# Shaping an antibody to a restriction endonuclease domain-containing protein

A tryptophan stands out on one strand of this binding site, which also holds tyrosines, aliphatic side chains and positively charged residues. The target is a restriction endonuclease domain-containing protein from Oscillatoriaceae, possibly just one domain of it, and the binder is an antibody Fv. Every structure and outcome here reflects a computer model's view of the interface, not an experiment.

Target sequence: MLFVAVDLYIRTTKGNYRSGTELFSRVPYVYEKLKVKDDRFWVIEVCHYAKSSLNSDRDPVASVLVLRY

Starting antibody: VH: QVQLVQSGAEVKKPGASVKVSCKASGYTFTNLFIHWVRQAPGQGLEWMGTIDFYDGKTNYAQKFQGRVSMTRDTSTSTVYMELSSLRYEDTAVYYCARQTFYDDDDDDDDDDYNLIYWGQGTLVTVSS VL: QSVLTQPASVSGSPGQSITISCTGTSSGGGSLDEVSWYQQHPGKAPKLMIYEDSKRASGVSSRFSGSKSGNTASLTISGLQAEDEADYYCFSQAGPLTMVFGGGTKLTVL

Heavy- and light-chain residues carry the prefixes H: and L:, and target residues have none. Numbering is sequential along each chain. Each step is compared with the parent sequence, the best design up to that point.

## H:F33W/H:Y54F/L:Q93R

H:Phe33 in CDR-H1 packs on Leu67, H:Tyr54 in CDR-H2 lies against Arg11, and L:Gln93 in CDR-L3 grazes Trp42. Would these substitutions help or hurt the predicted interaction?

They hurt. The variant has no reliable pose, so its contacts cannot reveal whether the larger ring, the missing hydroxyl or the added charge is responsible.

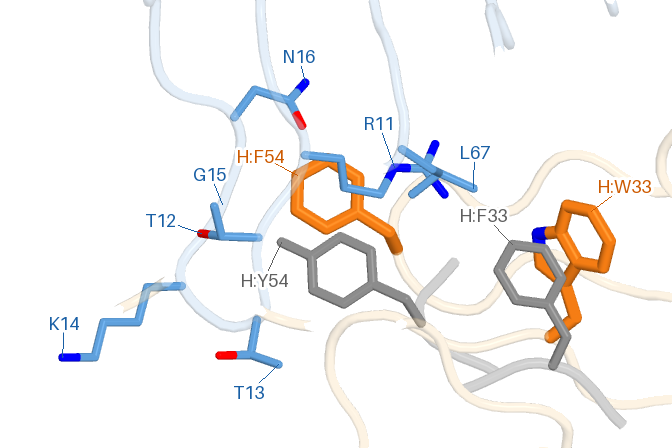
H:Y54F and H:F33W near Arg11, Asn16 and Leu67, with old side chains gray, new ones orange and target residues blue. These views use one predicted model apiece and draw its polar contacts as dashes; some don't hold up in repeat predictions, and the text doesn't count them.

## H:F33E/H:D52Q/H:Y54H/H:N114M

Alongside the ring contacts of H:Phe33 and H:Tyr54, H:Asp52 forms a salt bridge with Arg11, and H:Asn114 rests on Tyr69. How does this variant compare with the parent sequence?

It probably underperforms, and again its placement is uncertain. Putting a charge beside Leu67 and neutralizing Arg11's partner are both plausible costs, but neither is isolated.

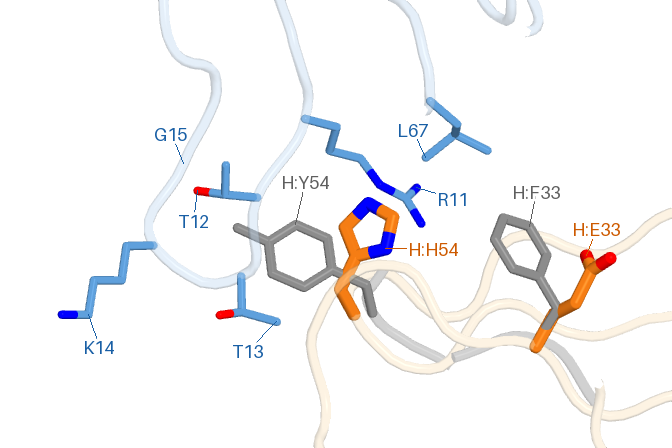
H:Y54H and H:F33E near Arg11 and Leu67, with the variant overlaid on the parent's pose.

## H:F101Y

H:Phe101 in CDR-H3 packs against Trp42, Leu67 and Tyr69. In which direction, if any, does predicted binding move?

Downward, with no dependable pose. Tyrosine adds only a hydroxyl, which may be hard to accommodate in this largely nonpolar patch.

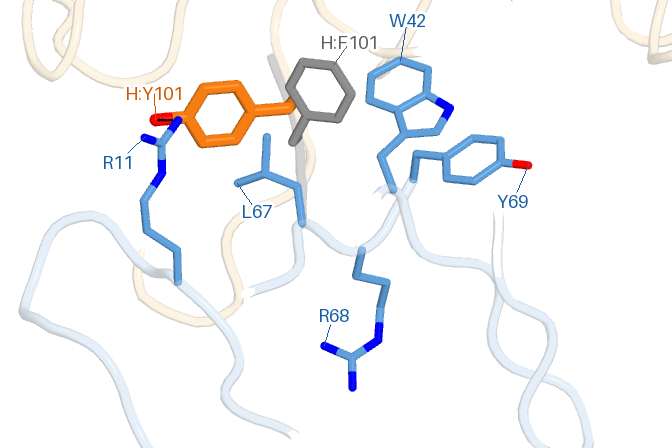
H:F101Y beside Trp42, Leu67 and Tyr69.

## H:D52G/H:Y54H/H:D55L/L:G95P

H:Asp52 pairs with Arg11, H:Tyr54 packs on it, and H:Asp55 just reaches it. L:Gly95 brushes Tyr31 and Trp42. Say we make these substitutions: is the forecast gain, loss or no real change?

No real change, though the pose shifts. The H:Gly52 backbone hydrogen-bonds to Tyr31, while H:His54 bonds to Arg11 and Glu45 and packs on Arg11 and Ile44. H:Leu55 meets Glu45, L:Pro95 meets Lys33, and L:Pro96 leaves Trp42. The new contacts apparently offset the lost salt bridge, and the parent stays.

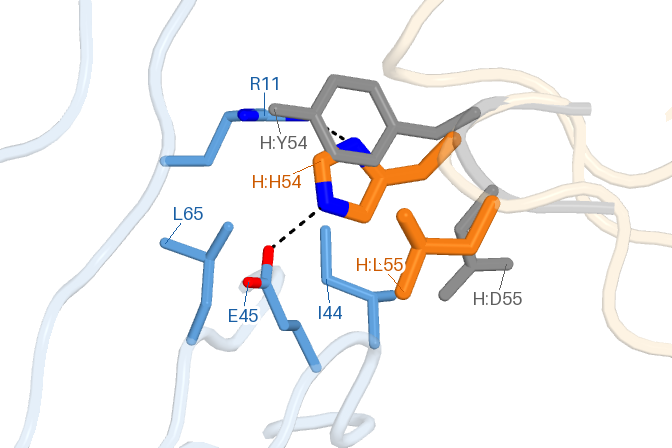
H:Y54H and H:D55L near Arg11, Ile44 and Glu45, with the parent overlaid on the new pose.

## L:L97Q

L:Leu97 in CDR-L3 makes only glancing contact with Tyr31. Is glutamine predicted to help or hurt?

Neither, really. It grazes Val30, and the backbone hydrogen bond between H:Tyr102 and Arg68 drops out. Position L:97 seems peripheral, and leucine is retained.

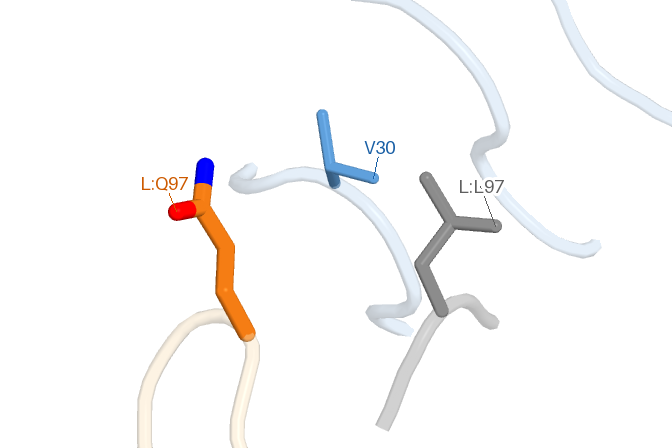
L:L97Q near Val30, with the parent overlaid on the new pose.

## H:Y102R

H:Tyr102 packs on Arg68, and their backbones share a hydrogen bond. How does arginine measure up against the parent?

It probably outperforms it, and becomes the new parent sequence. Both interactions persist, so the contacts do not explain the gain. Arginine's long side chain can evidently pack here despite the like charge, perhaps eased by the many aspartates in CDR-H3.

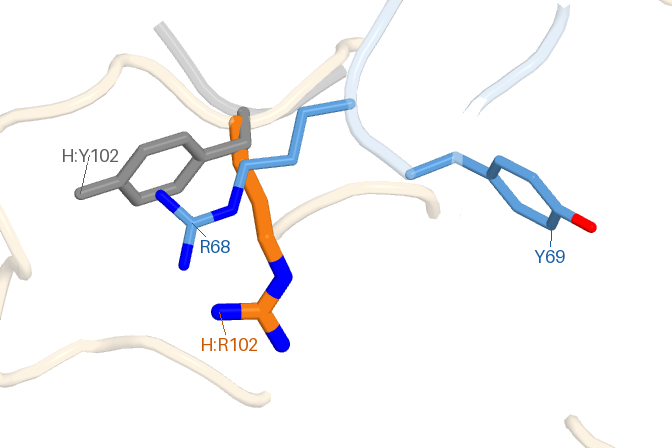
H:Y102R beside Arg68 and Tyr69.

## H:F101W/L:D33N/L:E52D/L:G95N

H:Phe101 sits on Trp42, Leu67 and Tyr69. L:Asp33 in CDR-L1 now only skims Lys33, L:Glu52 in CDR-L2 pairs with Arg40, and L:Gly95 brushes Tyr31 and Trp42. Which way does modelled binding go?

Upward, and the whole set is carried forward. H:Trp101 covers the same patch with a larger ring, L:Asn33 hydrogen-bonds to Lys33, L:Asp52 keeps the Arg40 salt bridge, and L:Asn95 packs on Tyr31. Elsewhere, L:Pro96 reaches Leu67 and H:Thr30 bonds to the Thr13 backbone. Fuller packing may explain the gain, but no single substitution can claim it.

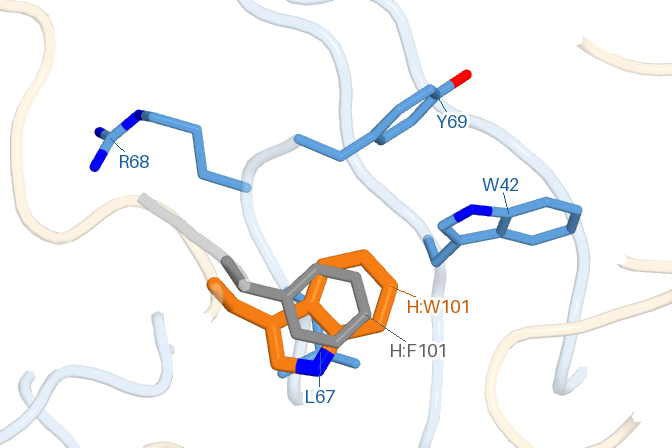
H:F101W beside Trp42, Leu67 and Tyr69.

## H:Y54K

H:Tyr54 now packs on Arg11 and Asn16. Suppose it becomes lysine: should we expect gain, loss or little change?

A predicted gain, so lysine joins the parent sequence. It packs on Arg11 despite bringing a like charge close. H:Asn31 picks up a hydrogen bond to Arg11, while H:Thr30 loses its bond to Thr13. The neighboring H:Asp52 and H:Asp55 may temper the repulsion, though the reason for the gain is unclear.

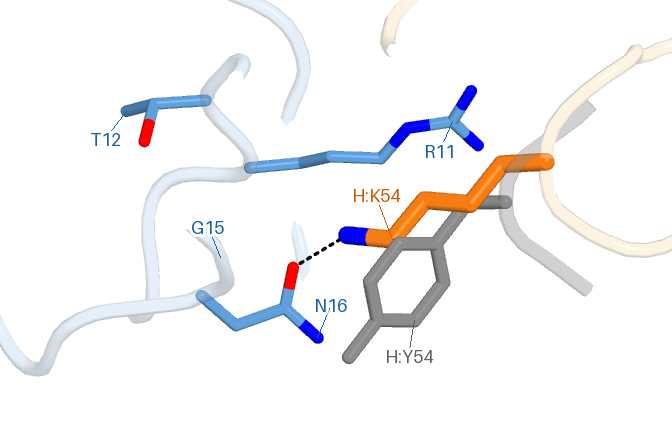
H:Y54K near Arg11, Thr12 and Asn16.

## H:F33M

H:Phe33 still packs on Leu67. Would methionine help or hurt in the model?

It hurts badly, leaving no trustworthy pose. Methionine is hydrophobic too, so phenylalanine's flat, rigid shape probably matters. The earlier variants with tryptophan or glutamate here also fell short, although they carried other substitutions.

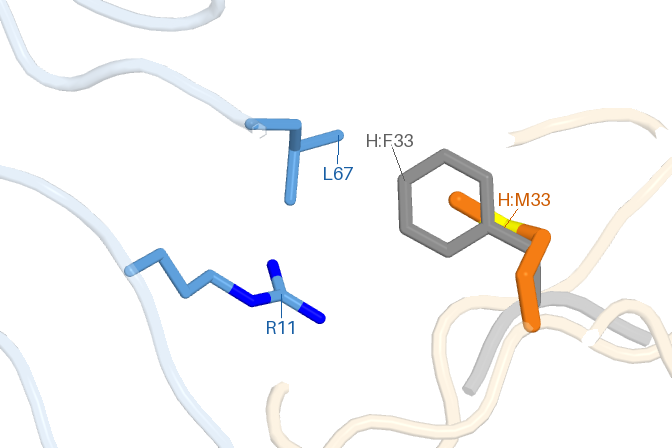
H:F33M near Arg11 and Leu67, with the variant overlaid on the parent's pose.

## L:N33G/L:N95K/L:P96S

L:Asn33 hydrogen-bonds to Lys33, L:Asn95 packs on Tyr31, and L:Pro96 lies against Tyr31, Trp42 and Leu67. How does this variant fare against the parent?

It probably underperforms by a wide margin. Each replacement makes only faint contact. New packing by L:Gln93 and L:Leu97 and a salt bridge from H:Asp104 to Arg68 do not compensate. The light chain's hold on the aromatic patch and Lys33 seems important, though the individual costs cannot be separated.

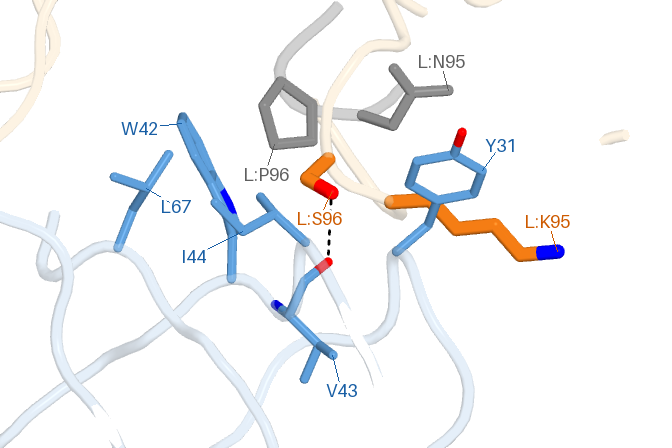
L:P96S and L:N95K near Tyr31, Trp42 and Leu67.

## H:L32S

H:Leu32 in CDR-H1 scarcely reaches Arg11. Does serine move predicted binding up or down?

In neither direction. Serine is just as marginal, suggesting that this side chain adds little to the interface. The parent keeps leucine.

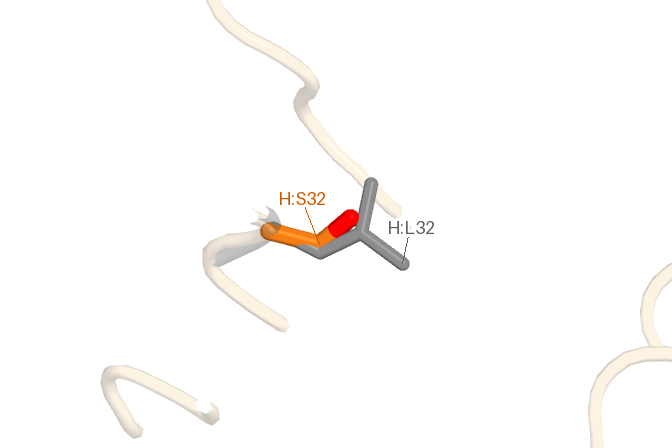
H:L32S, with no target residue near enough to draw.

## H:D52S

H:Asp52 holds its salt bridge with Arg11. Say we put in serine: does the model show gain, loss or no real change?

Loss. Short and uncharged, serine hardly contacts the arginine. Unlike the earlier glycine variant, with its additional substitutions and shifted pose, this one appears to get nothing in return.

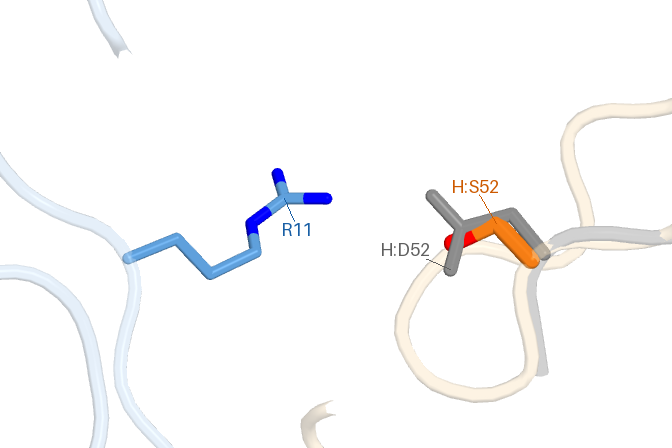
H:D52S beside Arg11.

## H:D55G/H:W101F/L:D52E

H:Asp55 lies near the like-charged Glu45, H:Trp101 packs on Trp42, Leu67 and Tyr69, and L:Asp52 pairs with Arg40. Are these substitutions expected to help or hurt?

They hurt the modelled interaction. H:Gly55 makes no lasting contact, H:Phe101 misses Trp42, and L:Glu52 only grazes Arg40. L:Glu34 also loses a salt bridge to Lys33. These losses likely outweigh any relief from repulsion, which supports tryptophan and aspartate without isolating either.

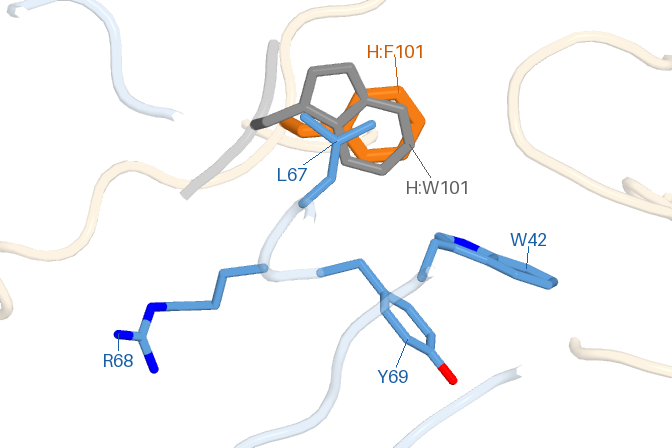
H:W101F beside Trp42, Leu67 and Tyr69.

## H:D108Y/H:Y113V/L:M99V

In CDR-H3, H:Tyr113 packs on Tyr69 and H:Asp108 has no consistent target contact. Neither does L:Met99 in CDR-L3. Where does this variant stand relative to the parent?

It probably outperforms it, and takes over as the parent sequence. H:Tyr108 brushes Thr13, and neither valine steadily touches the target. The contacts do not account for the improvement, which might come from altered loop shape or charge.

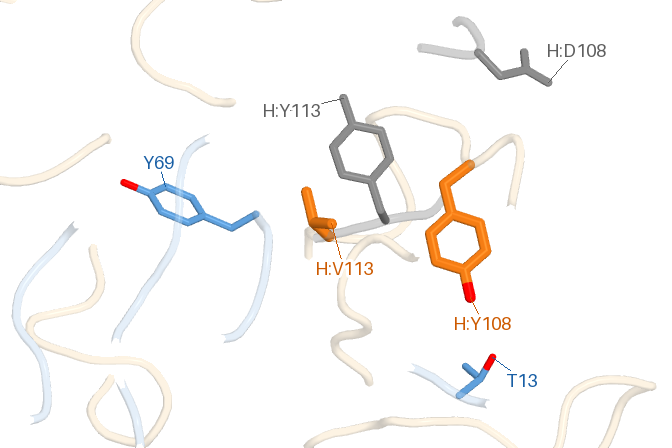
H:Y113V and H:D108Y near Thr13 and Tyr69.

## H:D52Y

H:Asp52 remains paired with Arg11. What direction does predicted binding take with tyrosine?

Steeply downward. Tyrosine hydrogen-bonds to Arg11, but the salt bridge is gone, and H:Asn31 loses its bond to Arg11 and its packing on Thr12 and Thr13. The bulky, neutral ring probably disturbs this whole corner.

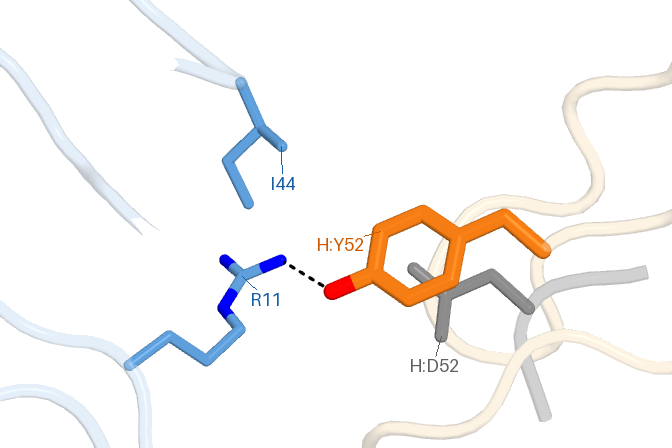
H:D52Y near Arg11 and Ile44.

## H:D104E/H:L115N/L:Q93N

H:Asp104 grazes Arg68, L:Gln93 grazes Trp42, and H:Leu115 in CDR-H3 has no regular target contact. If we engineer these in, is the prediction gain, loss or no real change?

Loss. The replacements stay equally peripheral, and H:Thr30, H:Phe33 and H:Lys54 even gain contacts. The interface offers no clear explanation, though losing leucine could unsettle the base of CDR-H3.

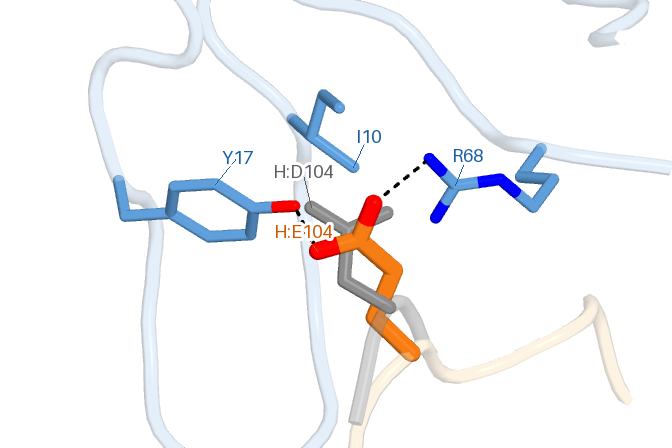
H:D104E near Ile10, Tyr17 and Arg68.

## H:D104H

H:Asp104 has only that light contact with Arg68. Would histidine help or hurt predicted binding?

Neither, really. The backbones of H:His104 and H:Asp103 form hydrogen bonds to Arg68 without an evident net benefit. An acid seems unnecessary here, but the parent is unchanged.

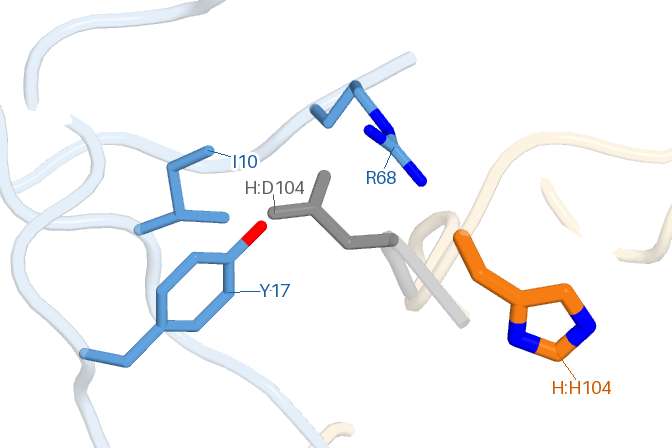
H:D104H near Ile10, Tyr17 and Arg68.

## H:D52N

H:Asp52 meets Arg11 through its carboxylate. How does the similarly sized asparagine compare?

It probably underperforms severely, and the model cannot place the antibody with confidence. Since shape hardly changes, the negative charge is the likely requirement in this pose.

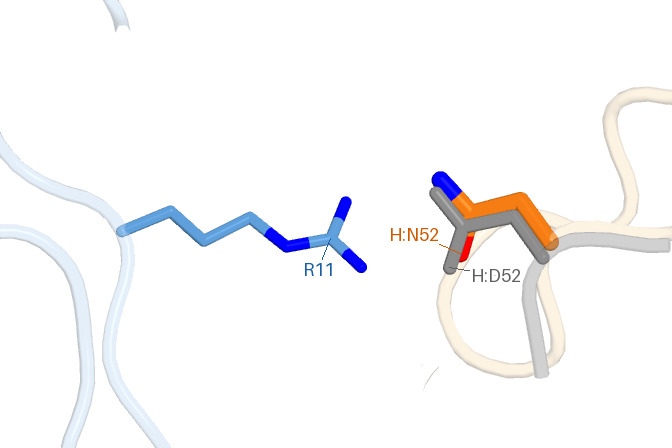
H:D52N beside Arg11, with the variant overlaid on the parent's pose.

## The resulting design

The best design carries H:Y54K/H:F101W/H:Y102R/H:D108Y/H:Y113V/L:D33N/L:E52D/L:G95N/L:M99V. It is predicted to bind far better than the starting antibody, with a confidently modelled interface.

Final antibody: VH: QVQLVQSGAEVKKPGASVKVSCKASGYTFTNLFIHWVRQAPGQGLEWMGTIDFKDGKTNYAQKFQGRVSMTRDTSTSTVYMELSSLRYEDTAVYYCARQTWRDDDDDYDDDDVNLIYWGQGTLVTVSS VL: QSVLTQPASVSGSPGQSITISCTGTSSGGGSLNEVSWYQQHPGKAPKLMIYDDSKRASGVSSRFSGSKSGNTASLTISGLQAEDEADYYCFSQANPLTVVFGGGTKLTVL

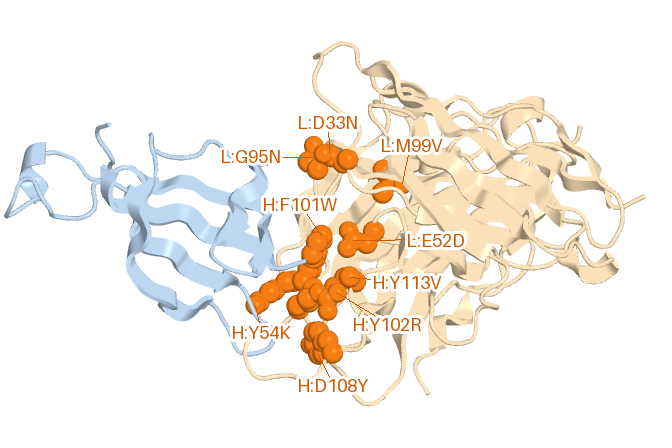
The final complex, with the target pale blue, the antibody pale orange and side chains that differ from the start as orange spheres.

## What this target wants

The predictions favor broad nonpolar cover over Tyr31, Trp42, Leu67 and Tyr69, supplied by H:Phe33, H:Trp101 and L:Pro96, with L:Asn95 on Tyr31. The evidence for phenylalanine at H:33 is direct, while the others are supported only in combination.

Around that patch, they favor acidic and polar partners for the target's positive charges. H:Asp52 pairs with Arg11, L:Asp52 with Arg40, and L:Glu34 with both Lys33 and Arg40, while L:Asn33 hydrogen-bonds to Lys33. H:Asn31 and H:Asp103 hold the loop containing Thr12 and Thr13. Charge matching is not the whole story, since H:Lys54 and H:Arg102 each beat tyrosine while packing against a target arginine.

The predictions argue against neutralizing H:Asp52 in this pose, using methionine at H:33 or tyrosine at H:101, and removing the contacts of L:Asn33, L:Asn95 and L:Pro96 together. Positions H:32, H:104 and L:97 each tolerate a single substitution and look like places with room to vary.